Biochemist: The design is a nanobody against a YD repeat-containing protein from Pseudomonadota, with each chain numbered sequentially.

Target: MSPRFFLSYTGVRLPLQLVEELPEATLRNRNTWFRAEYDAQGALIRVEKIVYGEVEMTHRYTYDSELRLQEAIVTFADEEPQIMRFSEASA

Starting nanobody: QVQLQESGGGLVQAGGSLRLSCAASGSTSGINSTGWYRQAPGKQRELVAVIILRETNYADSVKGRFTISRDNAKNTVYLQMDSLRPEDTAVYYCNARNLASPDAEYWGQGTQVTVSS

Folding the sequences together gives this model.
């Protein structure tokens, strides 16, 4: 899927709830935006926060067979990834 | 379990500043989201600012005026409130949670902020 771009996110949970979609042509006028990638089922699998042209943070999301969030890997530039494993409802 | 204690509230004139503090104690190792909510009389509690895995986000009504920050060494989260307005008057609550665990959410008792015109 082609990447989509957003100004920000809202809420207090993962996956990030990206809001205010931006046309790619307008990104050059901004110092901060989010780049989002989706799988074929439309689930958000990767988010990058771009600050002054550099990736400052990446989220990678993995889902179980029922499309519930299973794992988030959060990487800040030059730091070790932080891995978060979500409690399964059936577990 | 986690205990949260807010401080720094009080009475301030419009245009003034306050800094709220939220000290966390107890079993804090799994906490990865911290933030501030507020509730004015007769209104629903609303998000003011949050740090989720070192990402900050703000309610539109406070963007540019409020700043959330964290001091990991002191296990303390701050809310710097500048250019205060009477509509910022509310009880401010600290919140902490482990995003991967539905039972791991904690609240402070709240601190009153009153902004006079």
């Amino acid at each position: 899927m082609s990447p989509r771009f957003f100004l920000s996110y809202t809420g207090v949970r993962l996956p990030l709830q990206l809001v205010e979609e931006l046309p790619e042509a307008t990104l050059r006028n901004r110092n901060t935006w989010f780049r989002a990638e989706y799988d074929a089922q439309g689930a958000l699998i990767r988010v990058e926060k771009i600050v002054y042209g550099e990736v400052e943070m990446t989220h990678r999301y993995t889902y179980d067979s029922e499309l519930r969030l299973q794992e988030a890997i959060v990487t800040f530039a030059d730091e070790e990834p932080q891995i978060m494993r979500f409690s399964e409802a059936s577990a | 379990q986690v205990q949260l204690q807010e401080s720094g509230g009080g009475l301030v004139q419009a245009g003034g500043s306050l800094r709220l503090s939220c000290a966390a104690s107890g079993s804090t190792s799994g906490i990865n989201s911290t933030g501030w909510y507020r509730q004015a009389p007769g209104k629903q509690r609303e998000l003011v600012a949050v740090i989720i895995l070192r990402e900050t986000n703000y309610a539109d009504s406070v963007k540019g005026r409020f700043t959330i920050s964290r001091d990991n060494a002191k296990n303390t989260v701050y809310l710097q409130m500048d250019s205060l307005r009477p509509e910022d008057t509310a009880v401010y609550y600290c919140n902490a949670r482990n995003l991967a665990s539905p039972d791991a959410e904690y609240w402070g008792q709240g601190t009153q902020v009153t902004v006079s015109s």

How does it sit?

Structural biologist: Its Leu47, Val50 and Ile52 gather around the target's Val12. CDR2 also lies against target strands bearing Tyr9, Lys49, Met57 and Phe76, while CDR3 reaches Leu14, Phe86 and Ser87. Every structure here, and every gain, loss or tie, is a computational estimate rather than a measurement. Each step is compared with the best design so far, the reference.

Biochemist: In CDR2, Thr56 just grazes the target's Tyr9. What is the expected affinity change for T56Y?

Structural biologist: None to speak of, so the reference stays. Tyrosine also only brushes Tyr9, and the binder's Glu55 now sits near the like-charged target Glu56. The ring apparently finds little to grip.

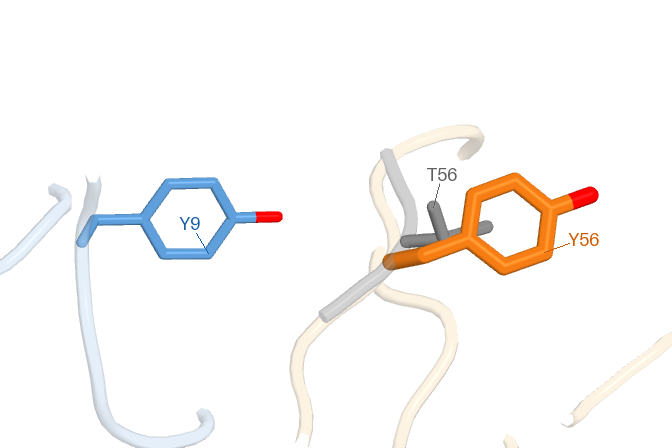
T56Y near target Tyr9, with the old side chain gray, the new one orange and target residues blue. The close-ups each come from a single predicted structure, whose polar contacts are dashed; the description keeps to bonds found in a majority of the models.

Biochemist: Asn57 rests on the target's Tyr9 and hydrogen-bonds to its backbone. What does N57Y do to the modelled strength of the complex?

Structural biologist: It weakens it, and the variant has no reliable placement. A bulky ring probably cannot reproduce the small amide's bond to the backbone.

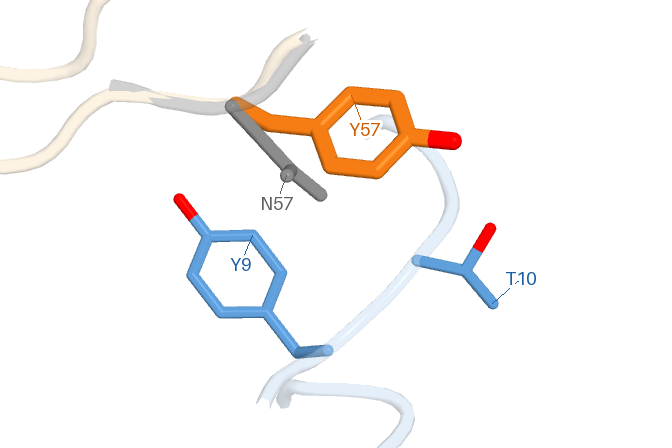
N57Y laid onto the earlier pose, with target Tyr9 and Thr10.

Biochemist: Asn32 in CDR1 skims the target's Met84, and Leu99 in CDR3 leans on its Leu14. Is N32I/L99F predicted to bind more strongly than the reference, or more weakly?

Structural biologist: More weakly, with an uncertain pose. Phenylalanine may crowd the spot, or the loop may need asparagine; the pair cannot tell us which.

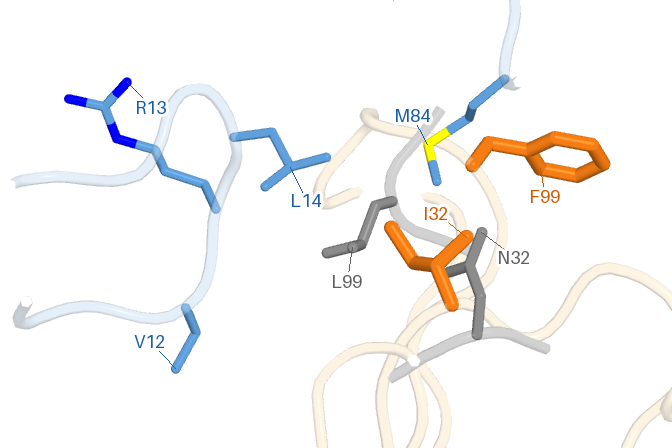
N32I/L99F laid onto the earlier pose, with target Val12, Arg13, Leu14 and Met84.

Biochemist: Val50 sits against the target's Val12. How should affinity change with V50R?

Structural biologist: A decrease is predicted, and no convincing complex forms. A long, charged side chain probably fits poorly in this greasy cluster, especially with the target's Arg13 nearby.

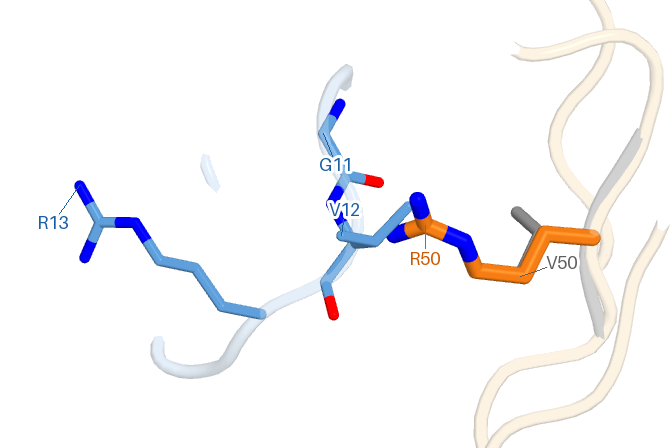
V50R laid onto the earlier pose, with target Gly11, Val12 and Arg13.

Biochemist: Arg54 lies on the target's Phe76 and forms a salt bridge with its Glu79. What does R54I do to the complex?

Structural biologist: It weakens it in the prediction and leaves the pose in doubt. Arginine offers both a long stem for packing and a charged tip, and isoleucine presumably cannot replace that combination.

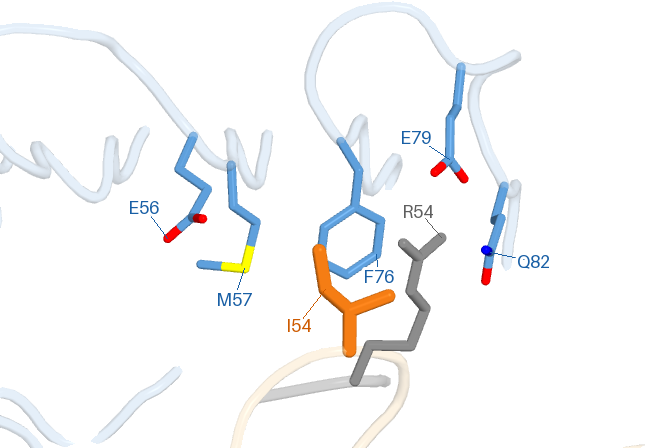
R54I laid onto the earlier pose, with target Met57, Phe76 and Glu79.

Biochemist: Back to Asn32 and its faint touch on target Met84. Does N32Q give a stronger or weaker predicted binder?

Structural biologist: A weaker one, without a dependable pose. So marginal a contact doesn't explain that; asparagine may help shape CDR1.

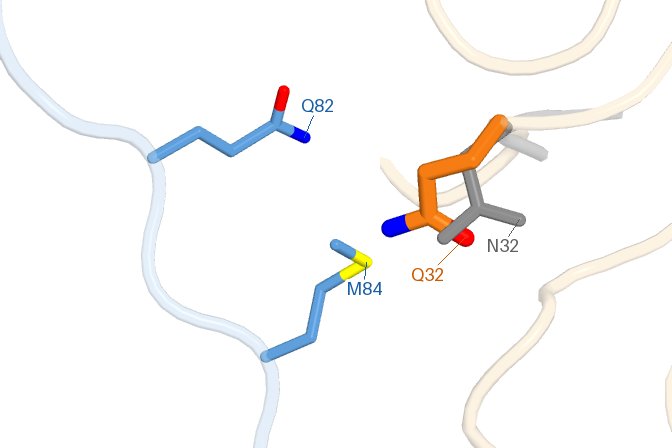
N32Q with target Gln82 and Met84.

Biochemist: What affinity change is expected from L99E, at the leucine that meets the target's Leu14?

Structural biologist: A decrease, and the docking becomes uncertain. Burying a carboxylate against a hydrocarbon side chain is likely to be costly.

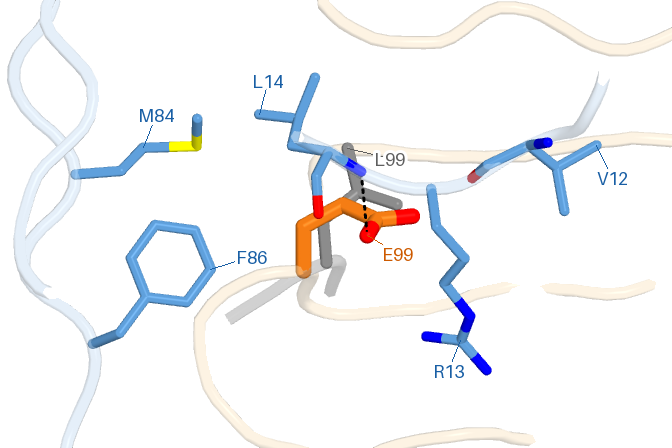
L99E with target Arg13, Leu14, Met84 and Phe86.

Biochemist: Glu55 touches the target's Tyr9 and Met57 and makes a salt bridge with its Lys49. What does E55L do to computed binding?

Structural biologist: It strengthens it greatly, and this becomes the reference. Leucine gives up the salt bridge but still touches all those residues and adds target Leu16. The backbones of Leu55 and Thr56 now hydrogen-bond to Tyr9, while Asn57 loses its bond there. In this setting, better nonpolar packing and the new bonds seem to outweigh the losses.

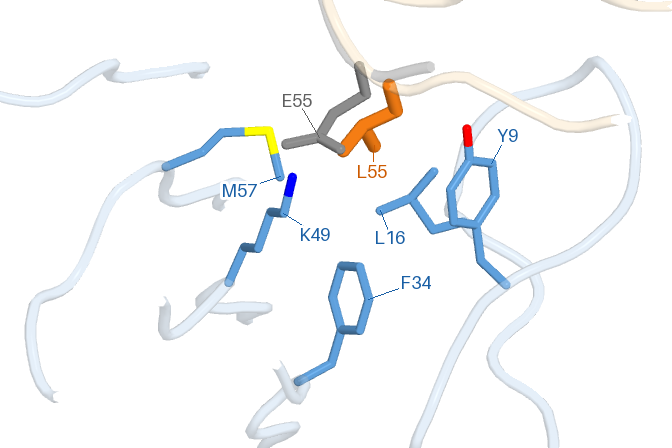
E55L with target Tyr9, Leu16, Lys49 and Met57.

Biochemist: In this reference, Leu53 contacts the target's Leu14 and Met84, and Ala100 its Phe86. Is L53F/A100V modelled as stronger or weaker?

Structural biologist: Far weaker, with no trustworthy pose. Both substitutions add bulk, so crowding is plausible, but neither can be singled out.

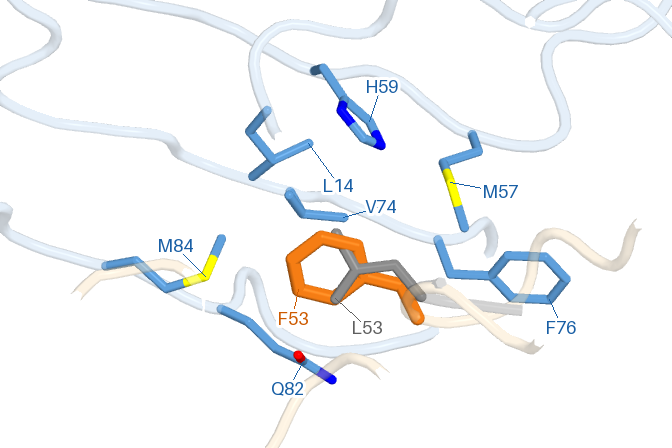
L53F with target Leu14, Val74, Phe76 and Met84.

Biochemist: Arg54 still engages the target's Phe76 and Glu79. What is the expected change for R54S?

Structural biologist: A large decrease, and the model cannot settle on a placement. Serine lacks both reach and charge. Taken with the isoleucine result, this suggests that the salt bridge matters.

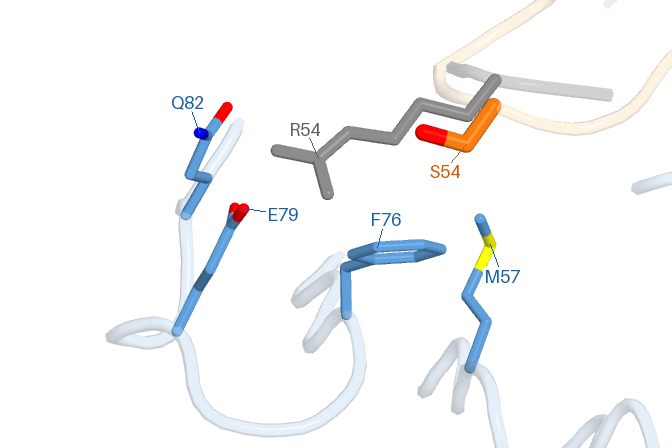
R54S with target Met57, Phe76 and Glu79.

Biochemist: Leu55 nestles among the target's Tyr9, Leu16, Lys49 and Met57, and Leu99 meets its Leu14. What does L55I/L99I do to predicted strength?

Structural biologist: It cuts it sharply, and the pose is unreliable. Isoleucine is similarly greasy but branches closer to the backbone, so shape probably matters at one site or both.

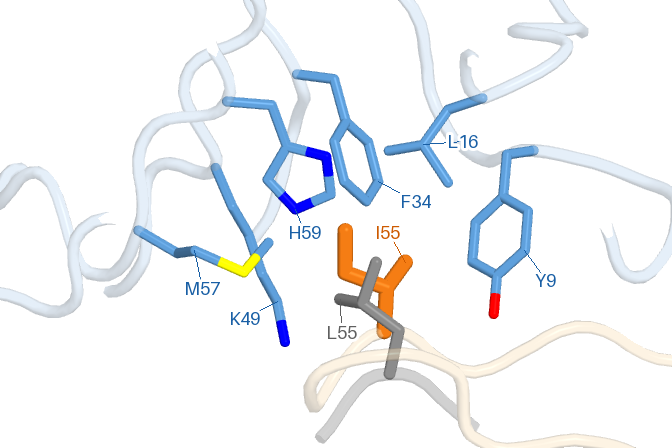
L55I with target Tyr9, Leu16, Lys49 and Met57.

Biochemist: Arg97 in CDR3 sits near the target's Arg13, positive against positive. Is R97L expected to be stronger or weaker?

Structural biologist: Weaker, so the reference stands. Leu97 and Leu99 both lie against Arg13, Asn57 regains its bond to target Tyr9, and Leu53 shifts from target Leu14 to Val74. With the repulsion gone too, the contacts offer no clear explanation.

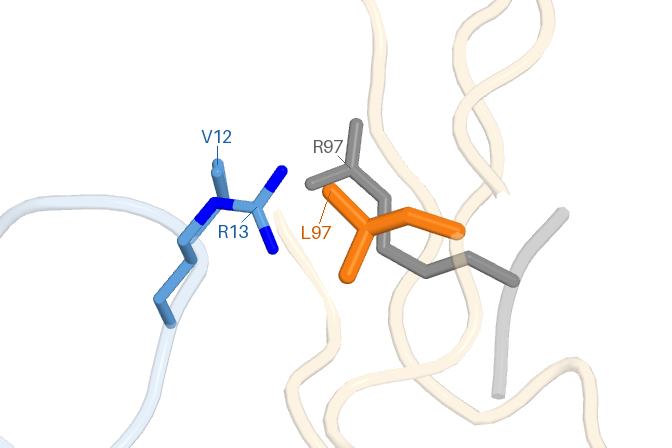
R97L with target Val12 and Arg13.

Biochemist: Take that same Arg97 beside target Arg13, together with Ala100 on target Phe86. What affinity change is predicted for R97L/A100P?

Structural biologist: An increase, and both substitutions join Leu55 in the new reference. Leu97 covers the target's Val12 and Arg13. Pro100 touches its Met84 and Phe86, with backbone hydrogen bonding to Ser87. The binder's Ser33 gains a bond to the Val12 backbone, though Thr56 loses its bond to Tyr9. Since R97L alone falls short, proline makes the difference here, perhaps by stiffening CDR3. We don't know how it would fare without Leu97.

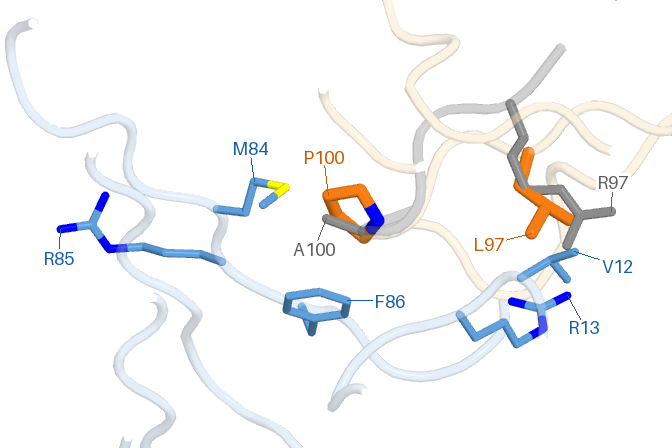
R97L/A100P with target Val12, Arg13, Met84 and Phe86.

Biochemist: Ile52 now spans the target's Tyr9 and Val12. What does I52S do to the modelled complex?

Structural biologist: It weakens it severely, leaving no credible pose. A small, polar serine probably opens a gap in the hydrophobic cluster.

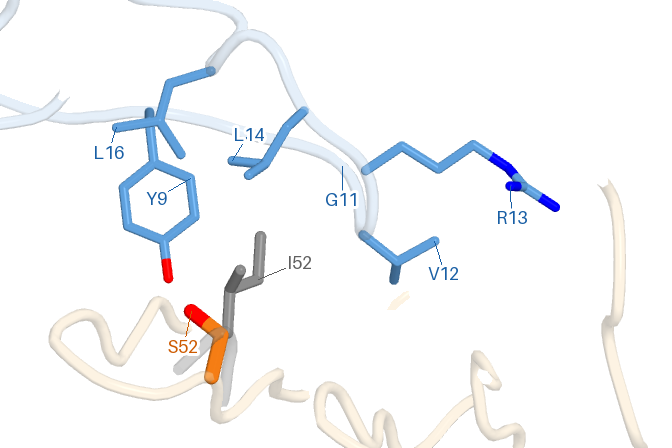
I52S laid onto the earlier pose, with target Tyr9, Val12, Leu14 and Leu16.

Biochemist: Leu55 now contacts the target's Tyr9, Leu16, Phe34, Lys49 and Met57, and its backbone bonds to Tyr9. Is the reversion L55E predicted to be stronger or weaker?

Structural biologist: Stronger, and it becomes the reference. Glutamate restores the Lys49 salt bridge, hydrogen-bonds to Tyr9 and lies against Met57 and Phe76. The binder's Leu53 also gains target Phe76, and Leu99 gains Met84, while Val50 and Ile52 leave Tyr9. Leucine wins with the original CDR3 and glutamate with the altered one, so the preference seems to depend on how the whole nanobody is seated.

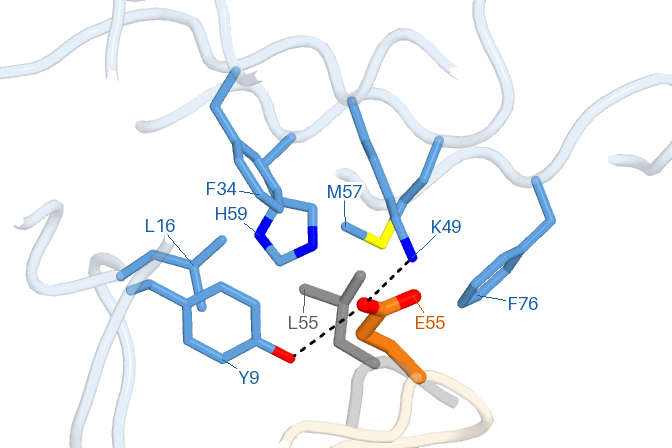
L55E with target Tyr9, Lys49, Met57 and Phe76.

Biochemist: With Glu55 paired to target Lys49, and Thr56 barely reaching target Tyr9, what is the expected change for E55R/T56D?

Structural biologist: A large decrease. Arg55 keeps Phe76 but abandons Tyr9, Lys49 and Met57, pairing with the target's Glu79 instead. Asp56 remains peripheral. The binder's Leu53 and Arg54 lose Phe76, and Leu47 slips from Val12 to Thr10. Reversing the charge beside Lys49 is the likelier cause, though the aspartate may contribute.

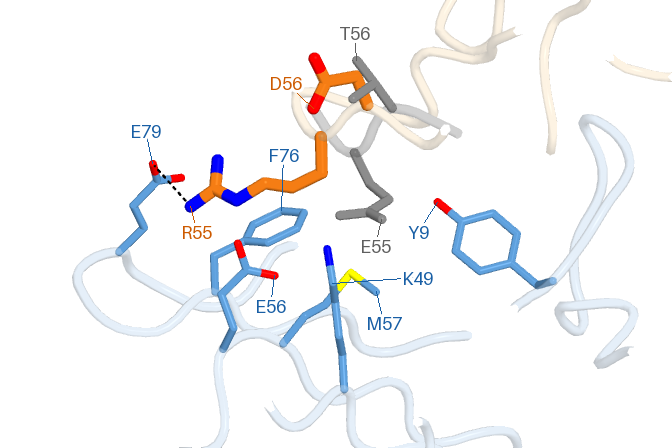
E55R/T56D with target Tyr9, Lys49, Phe76 and Glu79.

Biochemist: Asn57 hydrogen-bonds to the target's Ser8 and Tyr9 backbone. Pro100 rests on its Met84 and bonds backbone to backbone with Ser87. What does N57E/P100L do to computed binding?

Structural biologist: It weakens it greatly, and the placement is unresolved. Glutamate cannot donate hydrogen bonds as asparagine does, and leucine frees the backbone that proline restrains. Either could be responsible.

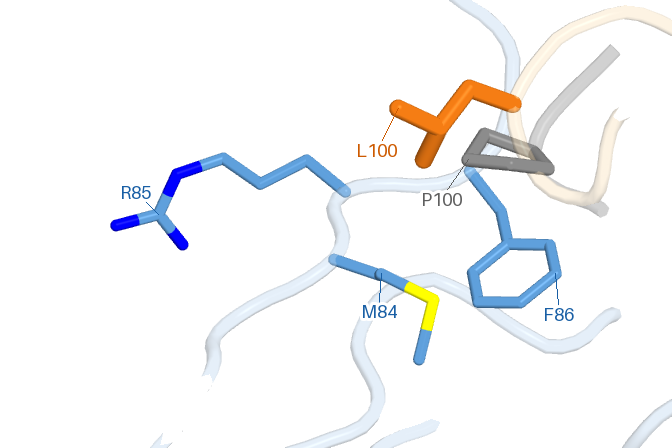
P100L laid onto the earlier pose, with target Met84, Arg85 and Phe86.

Biochemist: Pro102 lies against the target's Ser87. Is P102L a stronger or weaker binder in the prediction?

Structural biologist: A weaker one. Leucine merely brushes target Arg13, and Pro100 loses its backbone bond to Ser87. Pro102 probably helps hold the loop in position for that bond.

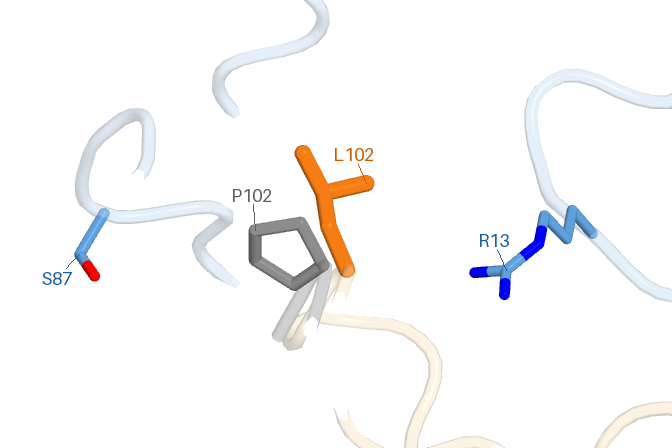
P102L with target Arg13 and Ser87.

Biochemist: Which design is best overall?

Structural biologist: The one carrying R97L/A100P, with position 55 back at its original glutamate. It is predicted to bind far better than the start, with a confidently modelled interface.

Final nanobody: QVQLQESGGGLVQAGGSLRLSCAASGSTSGINSTGWYRQAPGKQRELVAVIILRETNYADSVKGRFTISRDNAKNTVYLQMDSLRPEDTAVYYCNALNLPSPDAEYWGQGTQVTVSS

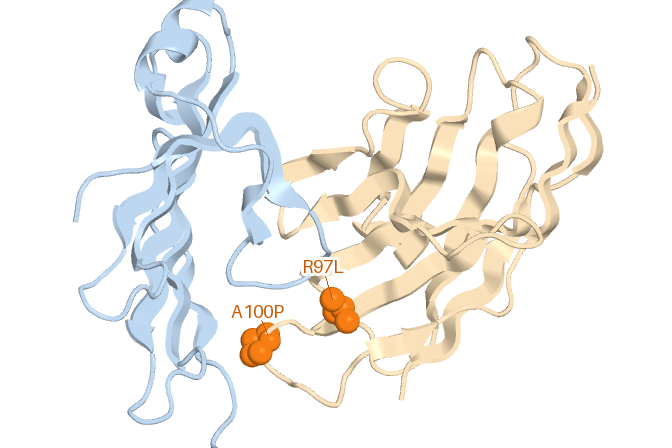
The final complex, with the target pale blue, the binder pale orange and side chains that differ from the start as orange spheres.

Biochemist: So what does this target want from a binder?

Structural biologist: The predictions favor a nonpolar cradle for its Val12, supplied by the binder's Tyr37, Leu47, Val50, Ile52 and Leu97. In CDR2, they favor Leu53 against the target's Val74 and Phe76, Arg54 paired with its Glu79, and Asn57 bonding to its Ser8 and Tyr9. Position 55 suits leucine with the original CDR3, but in the best design it suits glutamate, paired with target Lys49.

In CDR3, they favor Leu99 on the target's Leu14, Met84 and Phe86, and prolines at 100 and 102 holding the loop against its Ser87. Leu97 is favored only in company with Pro100, and the binder's Glu105 offers target Arg13 an opposite charge.

They argue against a charge at 50 or 99, a small polar residue at 52, a bulky ring at 57, losing the arginine at 54 and, less certainly, a positive charge at 55. Position 56 tolerates tyrosine to no benefit, whereas Asn32 is best left alone despite its slight contact.